The binder covers a patch of the polymerase beta nucleotidyltransferase domain-containing protein from Leptospira where a helix lies beside a strand and its flanking loops. The helix presents two phenylalanines, a valine and an isoleucine among polar neighbours, while the strand and loops carry aspartates and arginines.

Target sequence: MKIETKKELIEELTKIKPILNNDFGVLKIGIFGSFAKDTVNSNSDVDLLVEMKSPDFDSFVGLKIFLENLFERNVDLVRKRNQIKPSFLNRIQKDIINV

Starting minibinder, 94 residues: HLSPAERAQAERERGIRAALVRRIIRVLKELGGDKVKAKRKILQIIREQKRESAAAGYSEVVRFAEALIQLVKQSTSMKHLQRFMEKLLDAFLD

In silico complex, binder last:
Amino acid sequence: MKIETKKELIEELTKIKPILNNDFGVLKIGIFGSFAKDTVNSNSDVDLLVEMKSPDFDSFVGLKIFLENLFERNVDLVRKRNQIKPSFLNRIQKDIINV
Amino acid sequence: HLSPAERAQAERERGIRAALVRRIIRVLKELGGDKVKAKRKILQIIREQKRESAAAGYSEVVRFAEALIQLVKQSTSMKHLQRFMEKLLDAFLD
């Protein structure tokens, strides 16, 4: 089912949070971008900031594939890490929705 | 617990996966305006690495290559694919 609203995205992420933890090591997940701002259109990406406990290539690729199949949209994954640019965090901070 | 030999192989397989991602990024920068040609070249590169890694017993590289093939096949935007590959590479730069 194509995700079309902020409410649908929050509900779906909440439901699958145990799967995201168990299969991909996701500890925390936040929505930013157009879904967080409620400015979604048919071409909008799902923008997600994720914390992962033991990130590796396979888990990050697997997570992107899983979410894009589920949401039927491009998913822009950003992994939260110590080296993330503060300017990026400042830009998304006011709108981010932690699920 | 990893032995010294297992640790050395893990380091090699990590290096091979990072190098593969860098090669894909180079193709996307060079050919990204031609989706068909870029996708074809990227899949060729991944499949070559998969064959070499399978012959060498690098099972982690093989699994990674299989996941990348799936991702590239389902990708509809080479611009989005490039952004993802760059973020994936960043995962190794802590």
């Amino acid at each position: 089912m194509k995700i079309e609203t902020k409410k649908e995205l929050i509900e779906e992420l909440t439901k699958i949070k145990p799967i995201l933890n168990n299969d991909f090591g996701v500890l925390k997940i936040g929505i930013f971008g157009s879904f967080a701002k409620d400015t979604v259109n048919s071409n909008s990406d799902v923008d997600l900031l994720v914390e992962m406990k033991s990130p590796d290539f396979d888990s990050f690729v697997g997570l992107k594939i899983f979410l894009e199949n589920l949401f039927e949209r491009n998913v822009d994954l950003v992994r939260k890490r110590n080296q993330i640019k503060p300017s990026f965090l400042n830009r998304i901070q006011k709108d981010i929705i932690n699920v | 617990h990893l032995s010294p030999a297992e640790r050395a192989q893990a380091e090699r397989e990590r290096g091979i996966r990072a190098a593969l991602v860098r090669r894909i990024i180079r193709v996307l920068k060079e050919l990204g305006g031609d989706k068909v040609k870029a996708k074809r070249k990227i899949l060729q590169i991944i499949r070559e690495q998969k064959r070499e890694s399978a012959a060498a017993g690098y099972s982690e590289v093989v699994r990674f290559a299989e996941a990348l093939i799936q991702l590239v096949k389902q990708s509809t935007s080479m611009k989005h694919l490039q952004r993802f590959m760059e973020k994936l590479l960043d995962a190794f730069l802590d």

The binder meets this surface mainly through its helices 3 and 4. Each variant is made from, and compared with, the best design so far, called the template. All structures and binding changes here are computed predictions, unconfirmed by measurement.

The predicted verdict on L71Q is greatly reduced binding. In the template, Leu71 of helix 3 rests against the target's Val61, Lys64 and Ile65; with glutamine, the binder cannot be placed reliably. A polar amide probably suits this greasy patch poorly, since it must shed water with little hydrogen bonding in return.

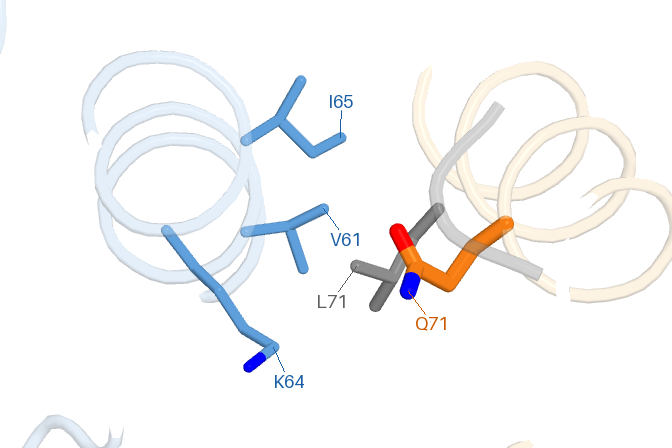
L71Q, with the old side chain in gray, the new one in orange, and target residues Val61, Lys64 and Ile65 in blue. The close-ups each come from a single predicted structure, whose polar contacts are dashed; the text goes by what most predictions agree on, which may be fewer bonds.

With E60P and L71E together, the binder's modelled hold loosens sharply. Binder Glu60, in helix 3, only grazes target Asp58 in the template, and the variant has no dependable bound arrangement. Proline can disturb a helix, and glutamate would put a charge on Leu71's nonpolar patch, so either mutation could be responsible.

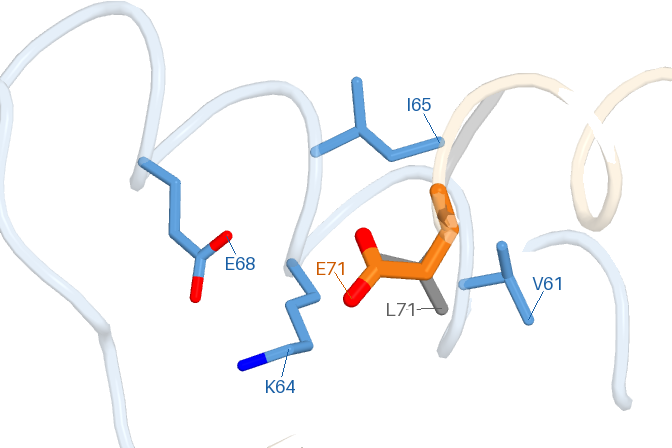
L71E overlaid on the template's pose, beside target Val61, Lys64, Ile65 and Glu68.

For H80Q, the predicted interface is about as good as the template's. Glutamine at this helix 4 position keeps histidine's contact with target Asn74 and adds a hydrogen bond to target Asp45, while binder Arg17 gains a salt bridge to target Asp58. Such polar links may gain little over contact with water, and the mutation is not kept.

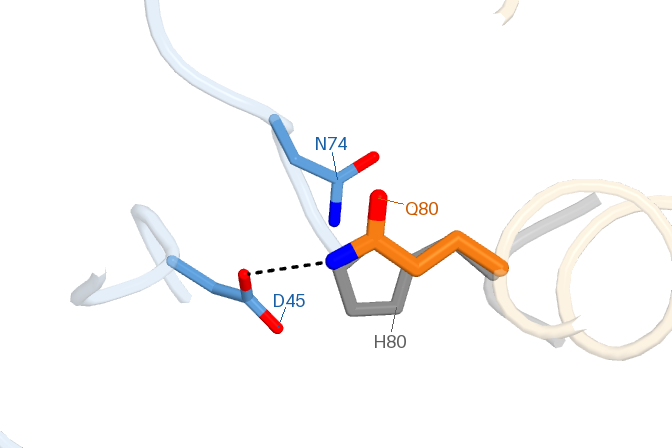
H80Q with target Asp45 and Asn74.

The computed verdict on A91N is improved binding. Ala91, in binder helix 4, scarcely reaches target Arg79. Asparagine lies against that arginine, makes a backbone hydrogen bond with it, and hydrogen bonds to target Arg81. A somewhat longer, polar side chain seems to suit this edge of the site, and A91N joins the template.

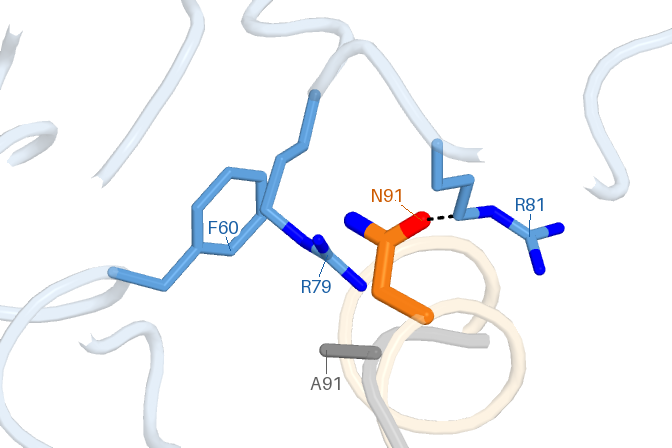
A91N with target Phe60, Arg79 and Arg81.

With F84I, the predicted hold becomes far looser. Phe84 of binder helix 4 sits against the target's Phe60, Val61 and Lys64, and no convincing complex emerges once it is replaced. Isoleucine is also hydrophobic, but its smaller, branched shape probably cannot stand in for the flat ring.

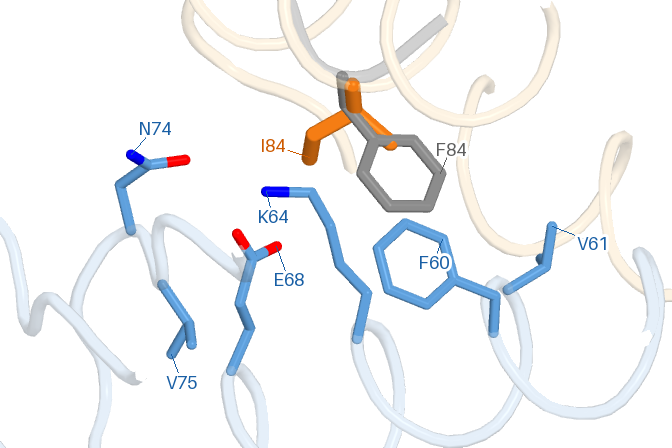
F84I overlaid on the template's pose, near target Phe60, Val61 and Lys64.

L68W gives an interface expected to be far worse than the template's. Leucine and tryptophan at this helix 3 position both touch target Val61, and binder Lys87 and Asn91 even gain contacts. The contacts do not explain the loss, though the bulky ring might strain the binder's own packing.

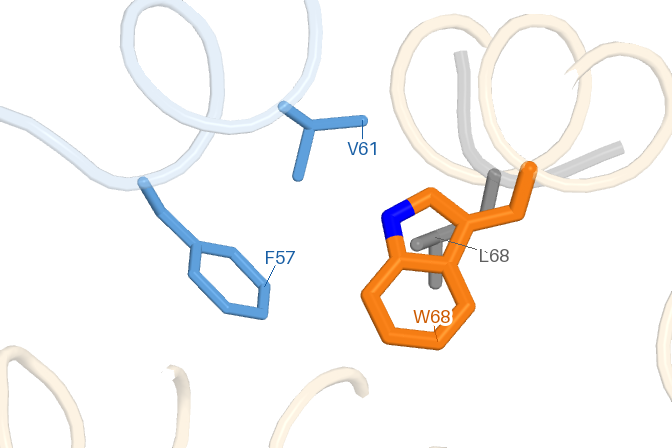
L68W with target Phe57 and Val61.

For F84W, the prediction is much weaker binding. The phenylalanine's fit against target Phe60, Val61 and Lys64 gives way to an uncertain placement of the whole binder. Since both a smaller aliphatic group and a larger aromatic one do badly, this spot appears to select for size and shape.

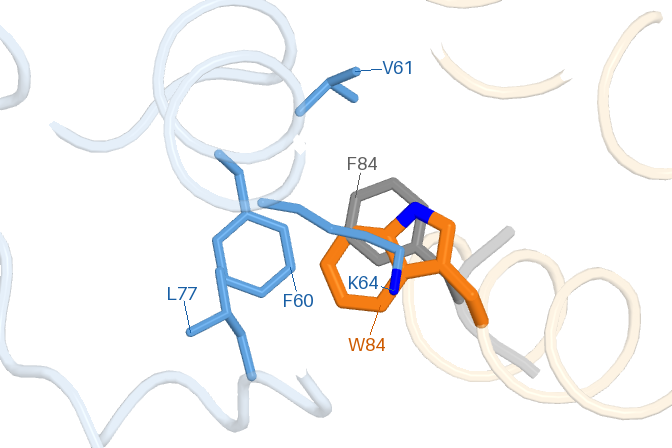
F84W with target Phe60, Val61, Lys64 and Leu77.

With N91D, the modelled hold loosens. Aspartate keeps asparagine's backbone hydrogen bond to target Arg79 and forms salt bridges with both Arg79 and Arg81. Other contacts appear too, although binder Phe64 loses touch with target Asp58. These changes offer no clear explanation, but the cost of stripping water from a carboxylate may outweigh the charge pairing. Asn91 stays.

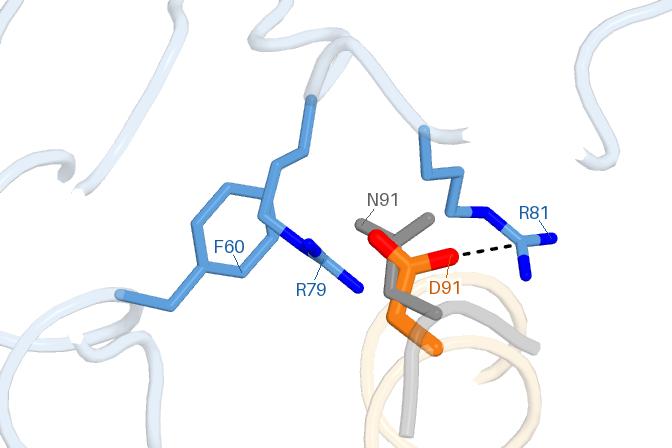
N91D with target Phe60, Arg79 and Arg81.

Combining F84V and F92I yields a predicted interface far poorer than the template's. Before the change, binder Phe84 covers target Phe60, Val61 and Lys64, and Phe92, further along helix 4, meets target Pro55, Asp56, Phe57 and Phe60. Afterwards there is no trustworthy complex to inspect. The earlier results at position 84 cast suspicion on valine, but this pair alone cannot settle it.

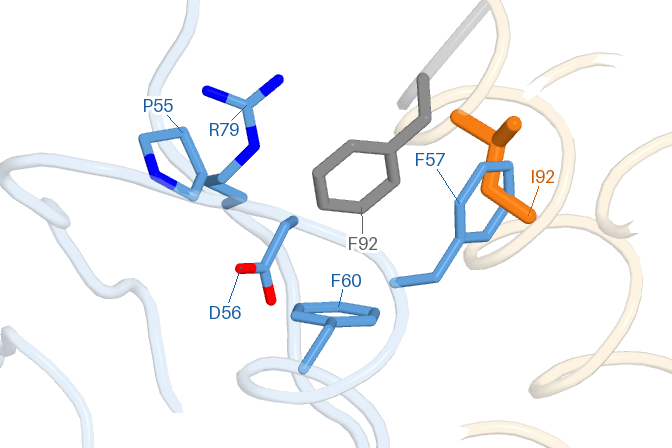
F92I overlaid on the template's pose, near target Pro55, Asp56, Phe57 and Phe60.

The computed verdict on H80Y with N91Q is greatly reduced binding. Tyrosine still touches target Asn74 but lacks the hydrogen bond that histidine makes in the current template. Glutamine contacts target Phe60 and Arg79 and hydrogen bonds to the latter, yet loses asparagine's backbone bond and its link to target Arg81. Binder Phe92 also leaves target Pro55 and Asp56. Both replacements are larger, and either could upset the fit.

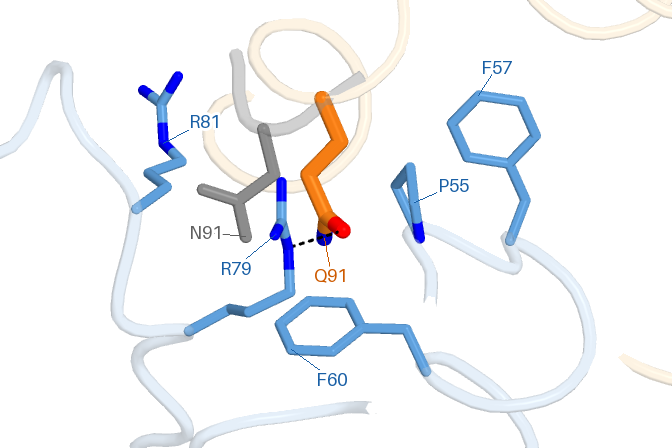
N91Q with target Phe57, Phe60, Arg79 and Arg81.

With L71F, the binder's expected grip weakens drastically. Leucine lies against target Lys64 and Ile65 in this template, whereas phenylalanine leaves the binding mode unresolved. Being nonpolar is apparently not enough here, and the rigid ring may be too large.

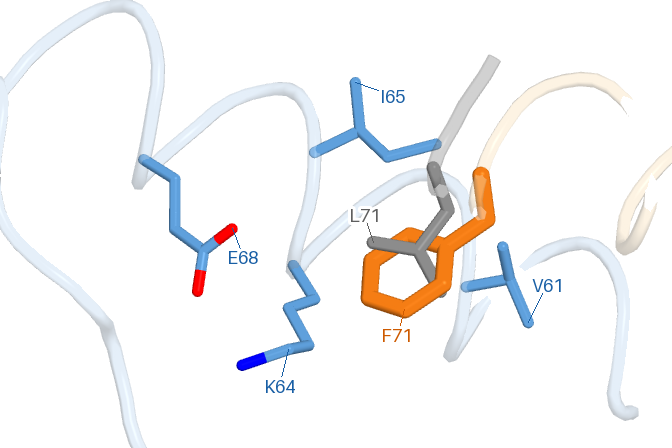
L71F with target Val61, Lys64, Ile65 and Glu68.

F92I on its own gives an interface predicted to be better than the template's. Where phenylalanine spreads over target Pro55, Asp56, Phe57 and Phe60, isoleucine touches only Phe57. Binder Ala67 now reaches target Asp58, and binder Asn91 meets target Phe57 while giving up its backbone bond to Arg79. The smaller side chain may let the helices settle more comfortably. F92I is carried forward, and its result points to F84V as the likely problem in the earlier pair.

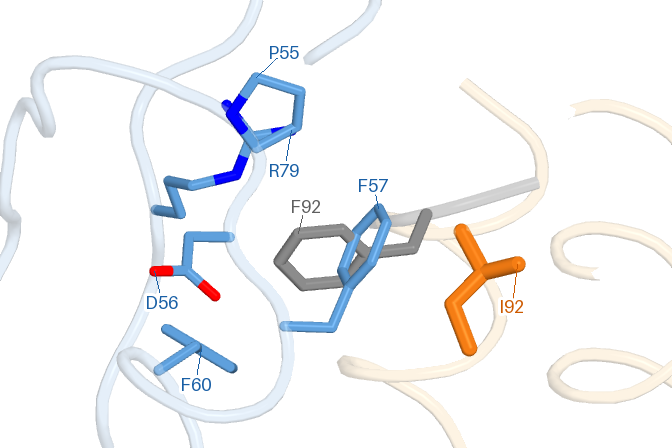
F92I with target Pro55, Asp56, Phe57, Phe60 and Arg79.

The modelled verdict on F84H is a large loss of binding. Phenylalanine's contacts with target Phe60, Val61 and Lys64 again give way to an ill-defined complex. Histidine retains a flat ring, but is probably too small and polar for this spot.

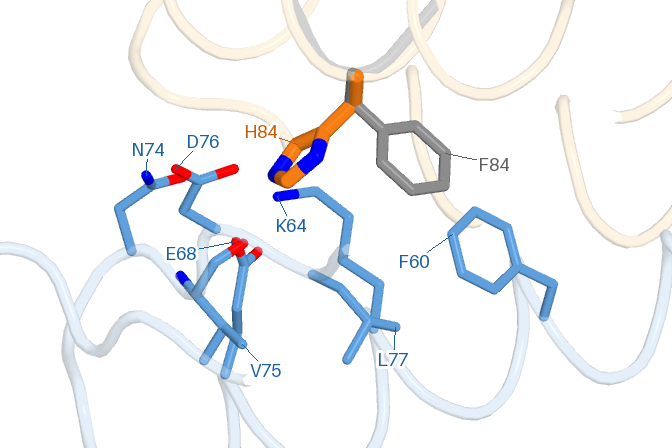
F84H overlaid on the template's pose, near target Phe60, Lys64 and Leu77.

With L88H, the predicted hold slackens greatly. Leu88 of binder helix 4 nestles among target Phe57, Phe60 and Val61, while histidine makes no consistent contact. Helix 3 is affected too, with Leu68 losing target Val61 and Leu71 losing target Ile65. Other binder residues move onto target Phe57, but seemingly cannot make up for the lost hydrophobic packing.

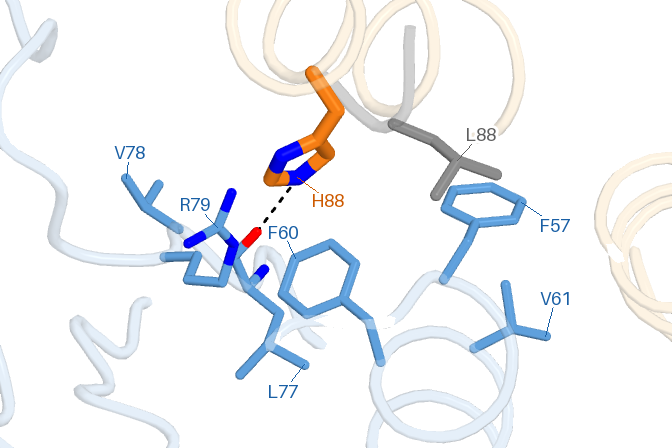
L88H with target Phe57, Phe60 and Val61.

For L71I with L88M, the computed interface is worse than the template's. Isoleucine keeps leucine's target partners, Val61, Lys64 and Ile65, while methionine keeps target Phe60 and Val61 but loses Phe57. Surrounding contacts shift in both directions. Even conservative swaps can apparently disturb this packing, though the two effects cannot be separated.

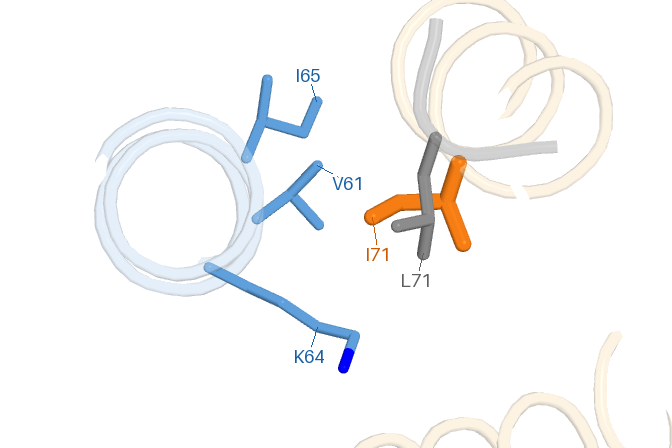
L71I with target Val61, Lys64 and Ile65.

The predicted verdict on F64L with K87R is improved binding. In helix 3, Leu64 touches target Phe57 as phenylalanine does. In helix 4, Arg87 preserves lysine's salt bridge to target Asp76 and its contact with Val78, and also reaches target Phe60, which binder Leu88 releases. Binder Arg83 gains a salt bridge to target Asp76, and binder Asp90 and Asp94 engage target Arg81 and Gln83, respectively. Arginine's broad, flat tip may help by combining charge pairing with packing, but neither mutation is tested alone. Both are kept.

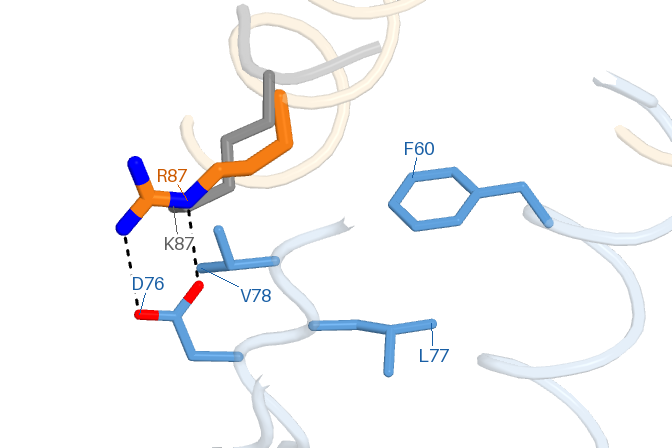
K87R with target Phe60, Asp76, Leu77 and Val78.

The best design overall carries F64L, K87R, A91N and F92I, and is predicted to bind far better than the start, with a confidently modelled interface.

Its sequence: HLSPAERAQAERERGIRAALVRRIIRVLKELGGDKVKAKRKILQIIREQKRESAAAGYSEVVRLAEALIQLVKQSTSMKHLQRFMERLLDNILD

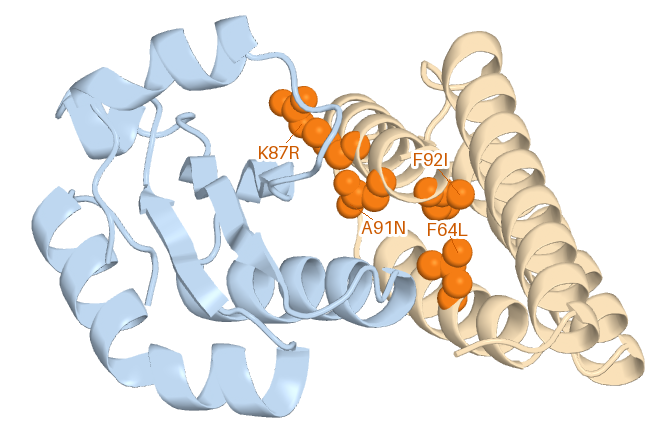
The whole final complex, with the target pale blue, the binder pale orange, and side chains that differ from the start as orange spheres.

Against this target, the predictions favor a closely fitted hydrophobic centre, with binder Leu71, Phe84 and Leu88 covering the target helix from Phe57 to Ile65. Every variant that alters one of these fares worse. Avoid polar groups there, an aromatic ring at 71, and either a smaller or a larger side chain at 84. Binder position 68 likewise does better with leucine than with tryptophan. Beside target Phe57, modest aliphatic side chains suffice, with isoleucine preferred to phenylalanine at 92 and leucine accommodated at 64.

Along the target's strand and loops, the predictions favor a short, neutral amide at binder position 91, next to target Arg79, although its hydrogen bonds do not persist in the final model. They also support a positive side chain at 87 facing target Asp76, with arginine favored in company with Leu64, while position 80 accepts histidine or glutamine. Avoid choosing a residue only because it adds salt bridges or contacts: aspartate at 91 adds them and lowers predicted binding, whereas isoleucine at 92 touches less of the target and raises it.